Student: The target is an archaeal MIP18 family-like domain-containing protein, possibly just one domain of it.

Target sequence: MKPRHYQALSRRVVRMLNGWKDPHNEVAYTATKAMTAVEIGQDGHIEMTIQPARPHCPCCLLDLRSLHQKTASIKGVTNVTITVTGVPASERWTREVNG

Starting nanobody: EVQLVESGGRLVRTGGSLRLSCAASGLTSSSPWMSWFRQAPGKEREVVADIASIFDYTWHADFVKGRFTISRDNAKNTVYLQMNSLKPEDTAVYYCARVDLETDDDLFHWGQGTQVTVSS

Computed backbone of the complex, before any changes:
């Protein structure tokens, strides 16, 4: 990817994440510790690692599915992978969020 | 109105080091997206490095990777560019820039620039 295209992609991803708020309290995700890693690949593959604060909340799982869909819709994104960590059913969460 | 003031540019020898600073005045909080750009004579402005206020995001252009490091001090509303192993091709005016991520426009707000000159 050309450097200027990668910078525009990265800025779009950062803008989206900066505005993403927890549906329970309207606090930006960036103000919490839930998002532990973000990687913006040169090929447009976005990887995010998320540790949910509420390990048994269906609302939180739906929120992460929405995040996956929103990220995938960003111009220049080719693929999105969200890895869920720190919860008992993390492999199931990861499969469900990316599904 | 936010004002961006770059400082630290000077003449240095090849292989030398330099740290640029970009102070943002008129704000009580850090800008969400800040960048360093450079412009050599006769060339277009090119992005050198980016930093965001969320998840410790940084990025460096390949032509400076391993040599330059962007960082920020949120308490001082200041962004830095640490420049090591300088080469004559790094000679340029270096600009600090910010983008307001609360809007959909990509309008950069620029500082006045600071000259870096790398001699043999």
């Amino acid at each position: 990817m050309k450097p200027r295209h990668y910078q525009a992609l990265s800025r779009r991803v950062v803008r989206m994440l900066n505005g993403w708020k927890d549906p329970h309290n309207e606090v930006a995700y960036t103000a919490t510790k839930a998002m532990t890693a973000v990687e913006i690949g040169q090929d447009g593959h976005i990887e995010m690692t998320i540790q949910p604060a509420r390990p048994h909340c269906p609302c939180c799982l739906l929120d992460l599915r929405s995040l996956h869909q929103k990220t995938a819709s960003i111009k220049g994104v080719t693929n999105v992978t969200i890895t869920v960590t720190g919860v008992p059913a993390s492999e199931r969460w990861t499969r469900e969020v990316n599904g | 109105e936010v004002q961006l003031v770059e400082s630290g540019g000077r003449l240095v020898r090849t292989g030398g080091s330099l740290r640029l600073s970009c102070a943002a005045s008129g704000l009580t909080s850090s800008s969400p997206w800040m960048s360093w750009f450079r412009q050599a004579p006769g060339k277009e402005r090119e992005v050198v490095a980016d930093i965001a206020s969320i998840f410790d995001y940084t990025w460096h252009a390949d032509f400076v990777k391993g040599r330059f490091t962007i960082s920020r001090d949120n308490a001082k509303n200041t962004v830095y560019l640490q420049m090591n192993s300088l080469k004559p091709e790094d000679t340029a005016v270096y600009y600090c820039a910010r983008v307001d991520l609360e809007t959909d426009d990509d309008l950069f707000h620029w500082g006045q620039g600071t000259q870096v000159t790398v001699s043999s």

Where is the site?

Tutor: On a mostly helical surface that includes target Q7, R11, V14 and R15. Numbering runs sequentially along each chain, without an antibody scheme. Every structure and binding effect we discuss is computed, not measured.

Student: What does D50A, in the binder's CDR2, do?

Tutor: It is predicted to impair binding severely. D50 hydrogen-bonds to target Q7 and rests against it. Alanine's side chain cannot make that bond, which may be why this candidate has no reliable pose.

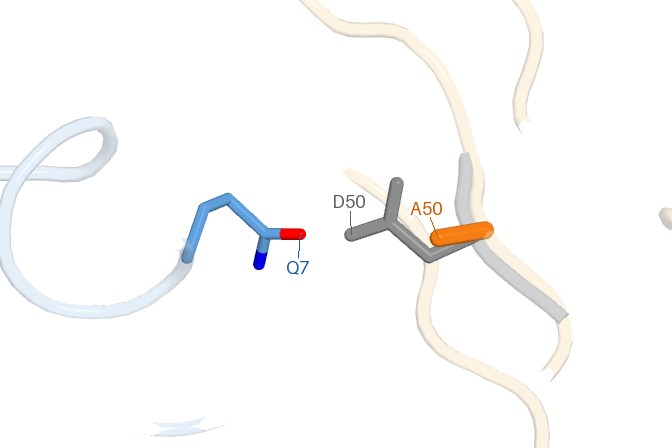
D50A overlaid on the earlier pose, with the old side chain gray, the new one orange and target Q7 blue. Here and below, any dashes link polar atoms that lie close in one sampled model; some don't hold up in repeat predictions, and the text doesn't count them.

Student: And D50N?

Tutor: Again, predicted binding is badly impaired, with no dependable placement. Asparagine keeps the size but drops the charge, so the bond to target Q7 seems to need the carboxylate, a stronger acceptor.

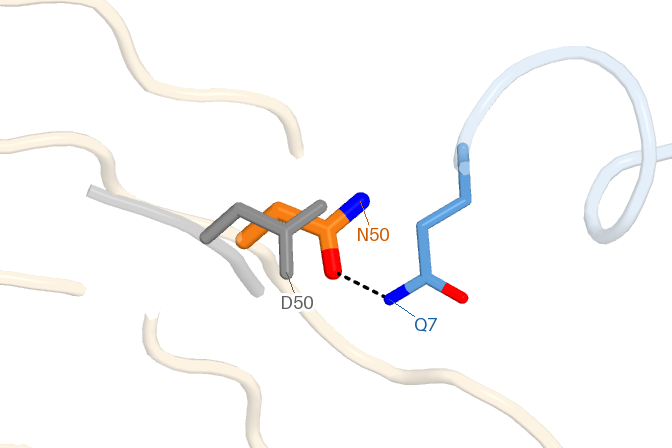
D50N beside target Q7.

Student: What about I54E with F55L, also in CDR2?

Tutor: The pair is predicted to improve binding and becomes the incumbent, our best design so far. I54 lies against target V14, L17, N18 and T30, whereas E54 only grazes the last two. Position 55 trades target L17 and V38 for V14 and T30. Binder L101 also gains contact with target R11 and a backbone hydrogen bond to R15. The binder may seat better overall, but neither substitution can take the credit alone.

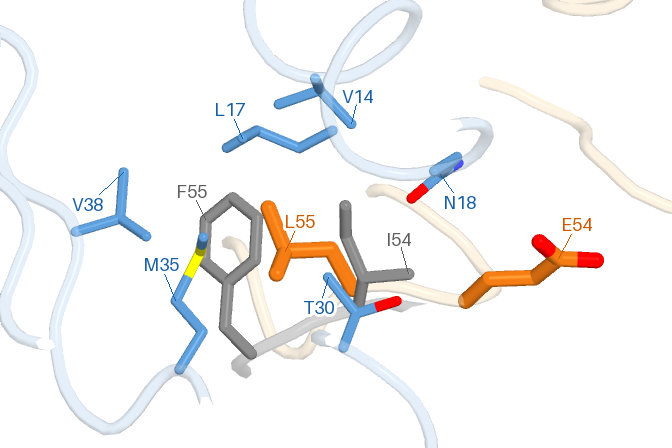
I54E and F55L with target V14, L17, N18, T30, M35 and V38.

Student: How does W59S, further along CDR2, fare?

Tutor: It is expected to impair binding greatly. W59 leans on target Y6, and with serine the pose is uncertain, probably because so small a side chain cannot replace an aromatic surface.

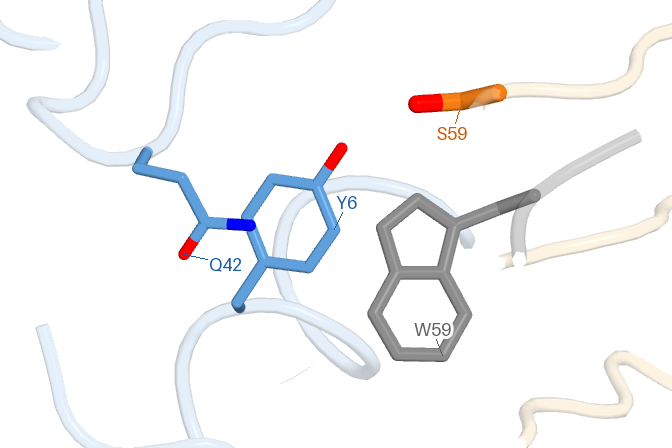
W59S with target Y6 and Q42.

Student: And Y57L in CDR2 with F108N in CDR3?

Tutor: A large impairment of binding is predicted. Y57 hydrogen-bonds to target S10 and contacts V14 and I40, while F108 lies against target R11. Both rings and the hydroxyl disappear, and no convincing pose remains. Either substitution could be responsible.

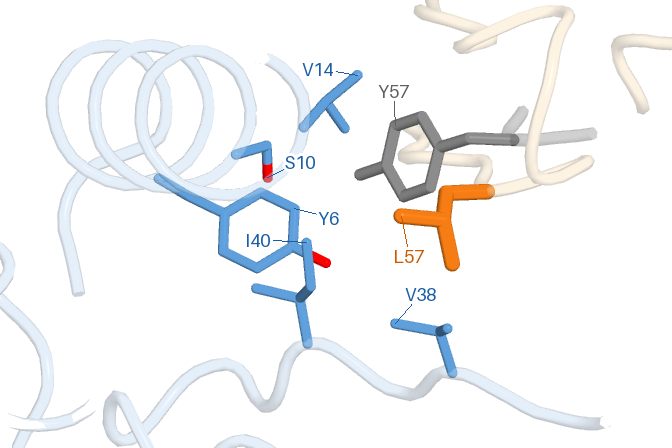
Y57L among target Y6, S10, V14, V38 and I40.

Student: What happens with S31N in CDR1 plus T103D in CDR3?

Tutor: Together they are predicted to impair binding sharply, leaving the placement unresolved. S31 has no steady target contact, but T103 makes a backbone hydrogen bond to target R15. Aspartate might disturb the loop shape behind that bond, though this pair cannot establish it.

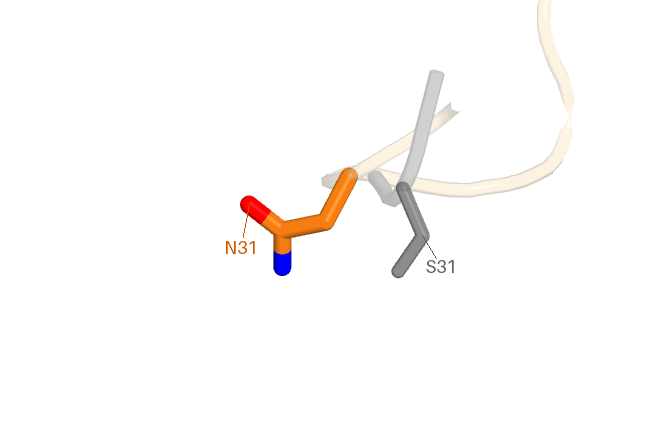
S31N, with no target residue near enough to draw.

Student: What about F108Y?

Tutor: It impairs predicted binding, though less drastically. Phenylalanine's packing against target R11 gives way to hydrogen bonds with Q7 and R11. Perhaps these do not repay the cost of stripping water from the new hydroxyl.

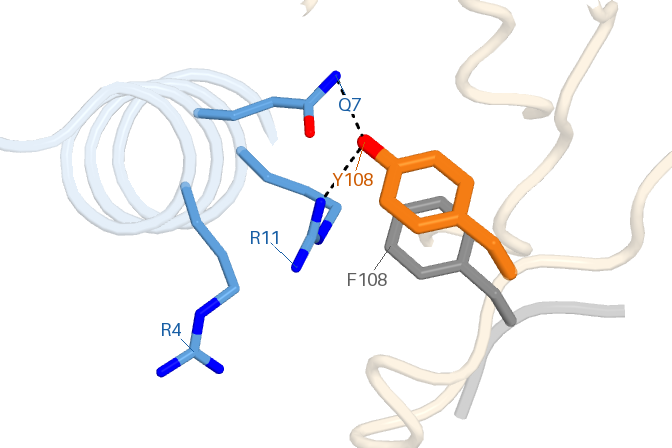
F108Y with target R4, Q7 and R11.

Student: And L55Y together with CDR3's D106Y?

Tutor: This candidate is predicted to impair binding heavily, and its pose is unreliable. L55 touches target V14 and T30, and D106 forms salt bridges with target R11 and R15. Tyrosine removes the charge at 106 and may crowd 55; either could matter.

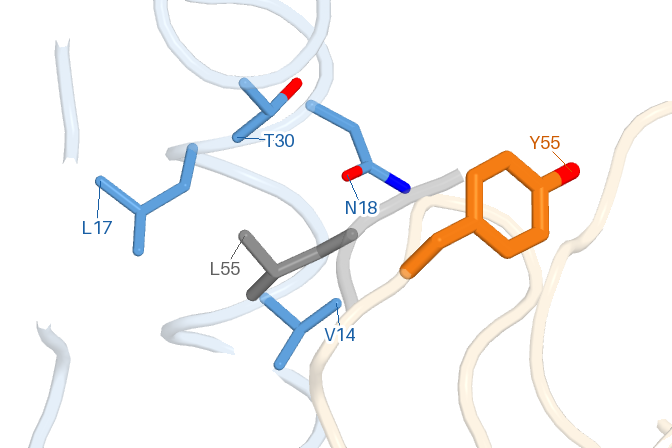
L55Y overlaid on the earlier pose, with target V14, L17, N18 and T30.

Student: What does V99L do in CDR3?

Tutor: Modelled binding is strongly impaired. V99 sits against target R11, and leucine yields no trustworthy pose. Both are hydrophobic, so the extra length or different branching is the likely problem.

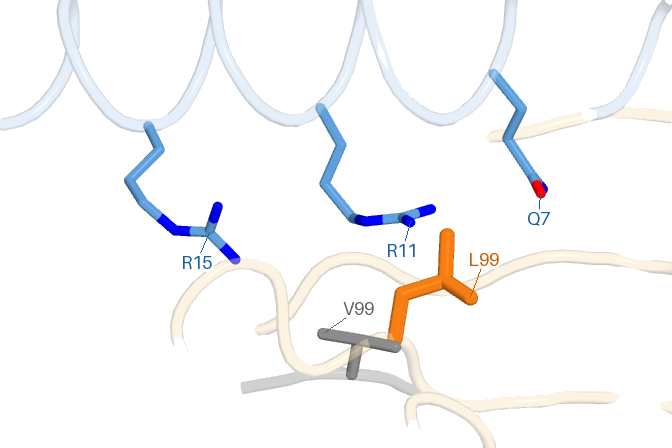
V99L overlaid on the earlier pose, with target Q7, R11 and R15.

Student: And V99Q combined with W33D in CDR1?

Tutor: They are predicted to impair binding severely too. W33 covers target S10, R11 and V14, and V99 also meets R11. Polar replacements plausibly dismantle this packing, and no clear pose emerges, but their effects cannot be separated.

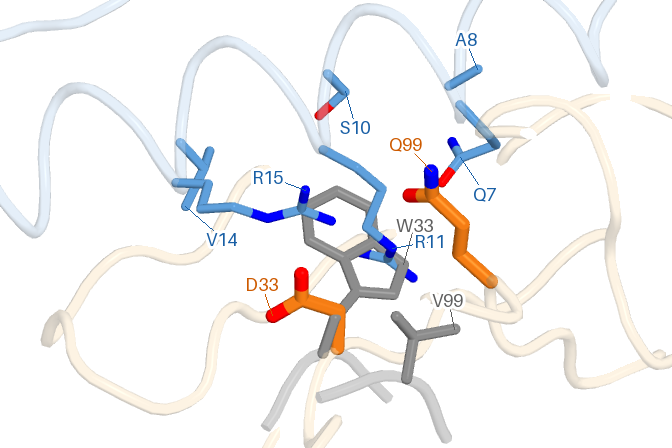
W33D and V99Q with target Q7, A8, S10, R11, V14 and R15.

Student: How about D105T in CDR3?

Tutor: It is predicted to improve binding and joins the incumbent. D105 has no steady target contact, whereas T105 makes a backbone hydrogen bond to target R15. Removing one charge from this acidic loop may help it settle against the arginine.

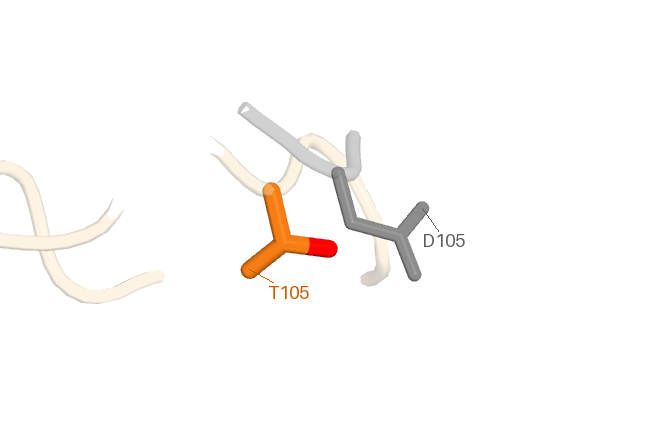
D105T, with no target residue close enough to show.

Student: What follows from E54V with T105S?

Tutor: Predicted binding improves, so both carry forward. V54 keeps glutamate's contacts with target N18 and T30 and adds V14, while S105 retains the backbone bond to target R15. Binder L55 loses a contact it has with target L17 in the previous incumbent. Valine plausibly suits the nonpolar V14 better, though serine may contribute.

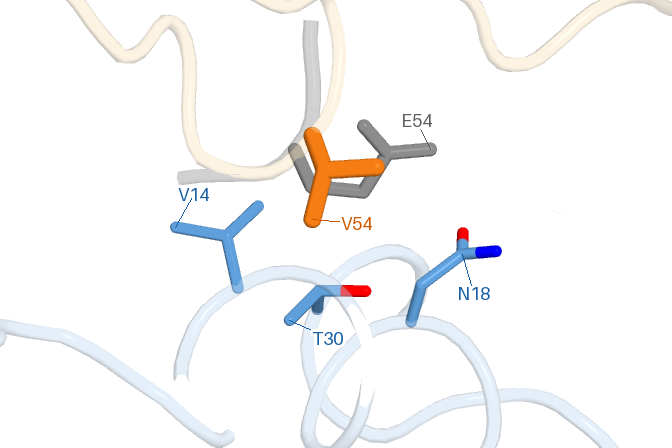
E54V with target V14, N18 and T30.

Student: And S35A in CDR1 with A52D in CDR2?

Tutor: The prediction is greatly impaired binding, without a settled pose. S35 hydrogen-bonds to target Q7, and A52 just brushes target V14. Losing the hydroxyl, placing a charge beside valine, or both could explain it.

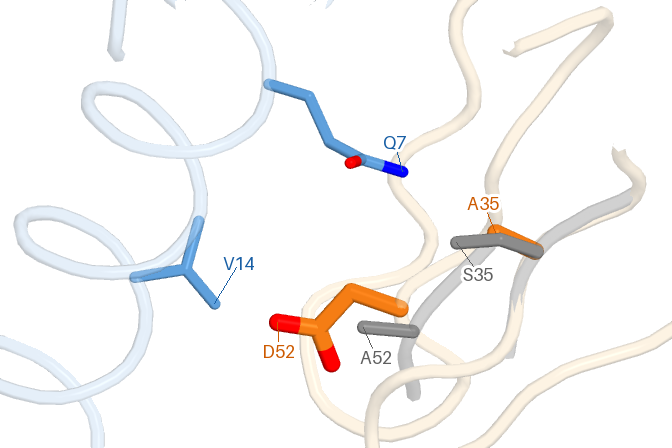
S35A and A52D overlaid on the earlier pose, with target Q7 and V14.

Student: What does S31N do alone?

Tutor: It leaves predicted binding essentially unchanged, and the incumbent stays. Both side chains only skim target N18. That points toward T103D as the trouble in the earlier pair, although the surrounding sequence now differs.

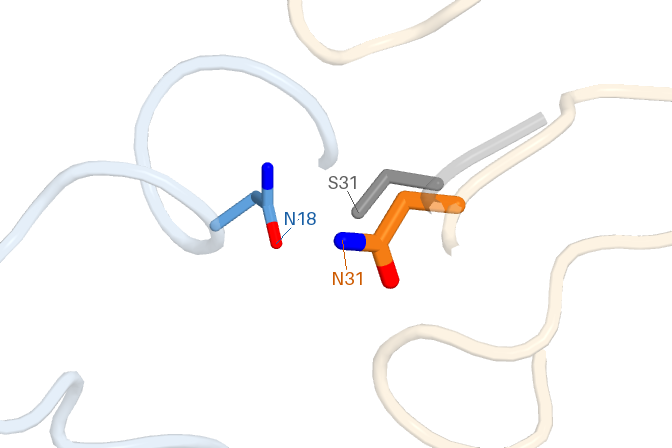
S31N beside target N18.

Student: What about V54I with L55F?

Tutor: Restoring these starting residues is predicted to impair binding. I54 meets the same target residues as valine, and F55 adds target L17 to leucine's T30, M35 and V38. The contacts do not explain the loss, though extra bulk might fit less comfortably.

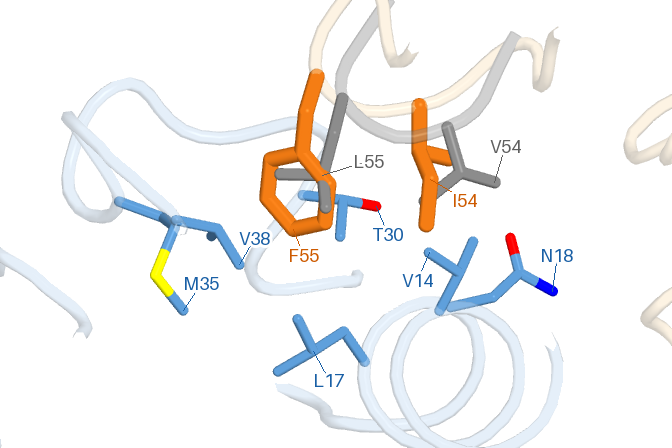
V54I and L55F with target V14, L17, N18, T30, M35 and V38.

Student: And S31H?

Tutor: Binding is expected to stay about the same, so it is not kept. Histidine rests on target N18, which serine hardly reaches, and binder Y57 gains packing against target S10. Additional contact need not bring a benefit.

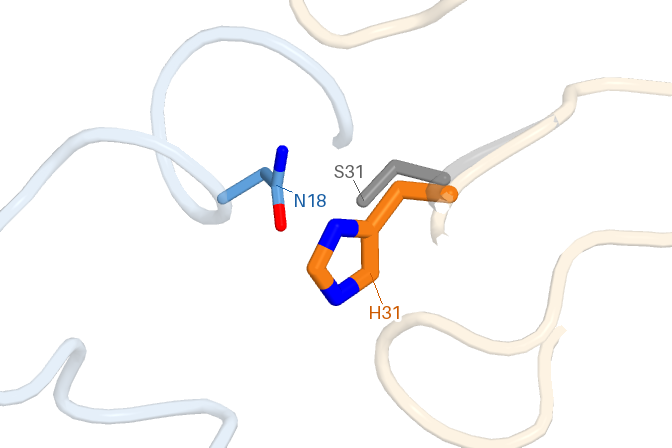
S31H beside target N18.

Student: Which design ranks highest overall?

Tutor: The incumbent, which differs from the start by I54V, F55L and D105S. Together these are predicted to improve binding greatly, and the modelled interface is confident.

Its sequence: EVQLVESGGRLVRTGGSLRLSCAASGLTSSSPWMSWFRQAPGKEREVVADIASVLDYTWHADFVKGRFTISRDNAKNTVYLQMNSLKPEDTAVYYCARVDLETDSDLFHWGQGTQVTVSS

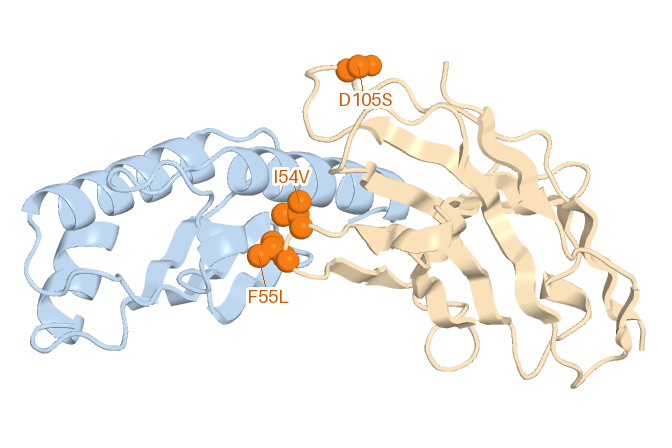
The final complex, with the target pale blue, the binder pale orange and side chains that differ from the start as orange spheres.

Student: So what does this target want from a binder?

Tutor: The predictions favor polar anchors surrounded by closely fitted packing. Target Q7 takes hydrogen bonds from binder D50, where the carboxylate appears important, and from S35. Target R11 and R15 pair with acidic D106, and R15 also takes backbone bonds from CDR3, where small, neutral threonine or serine suits position 105.

On the binder, they favor aromatic W33, Y57, W59 and F108, compact valine at 99, and modest aliphatic side chains at 54 and 55. The evidence for 33, 35, 54, 55, 57 and 106 comes from paired substitutions, so it is less certain.

They argue against neutralizing D50, shrinking W59 to serine, enlarging V99 or adding a hydroxyl to F108, and more tentatively against aspartate at 52 or 103 and rings at 55. Position 31 tolerates asparagine or histidine without predicted gain.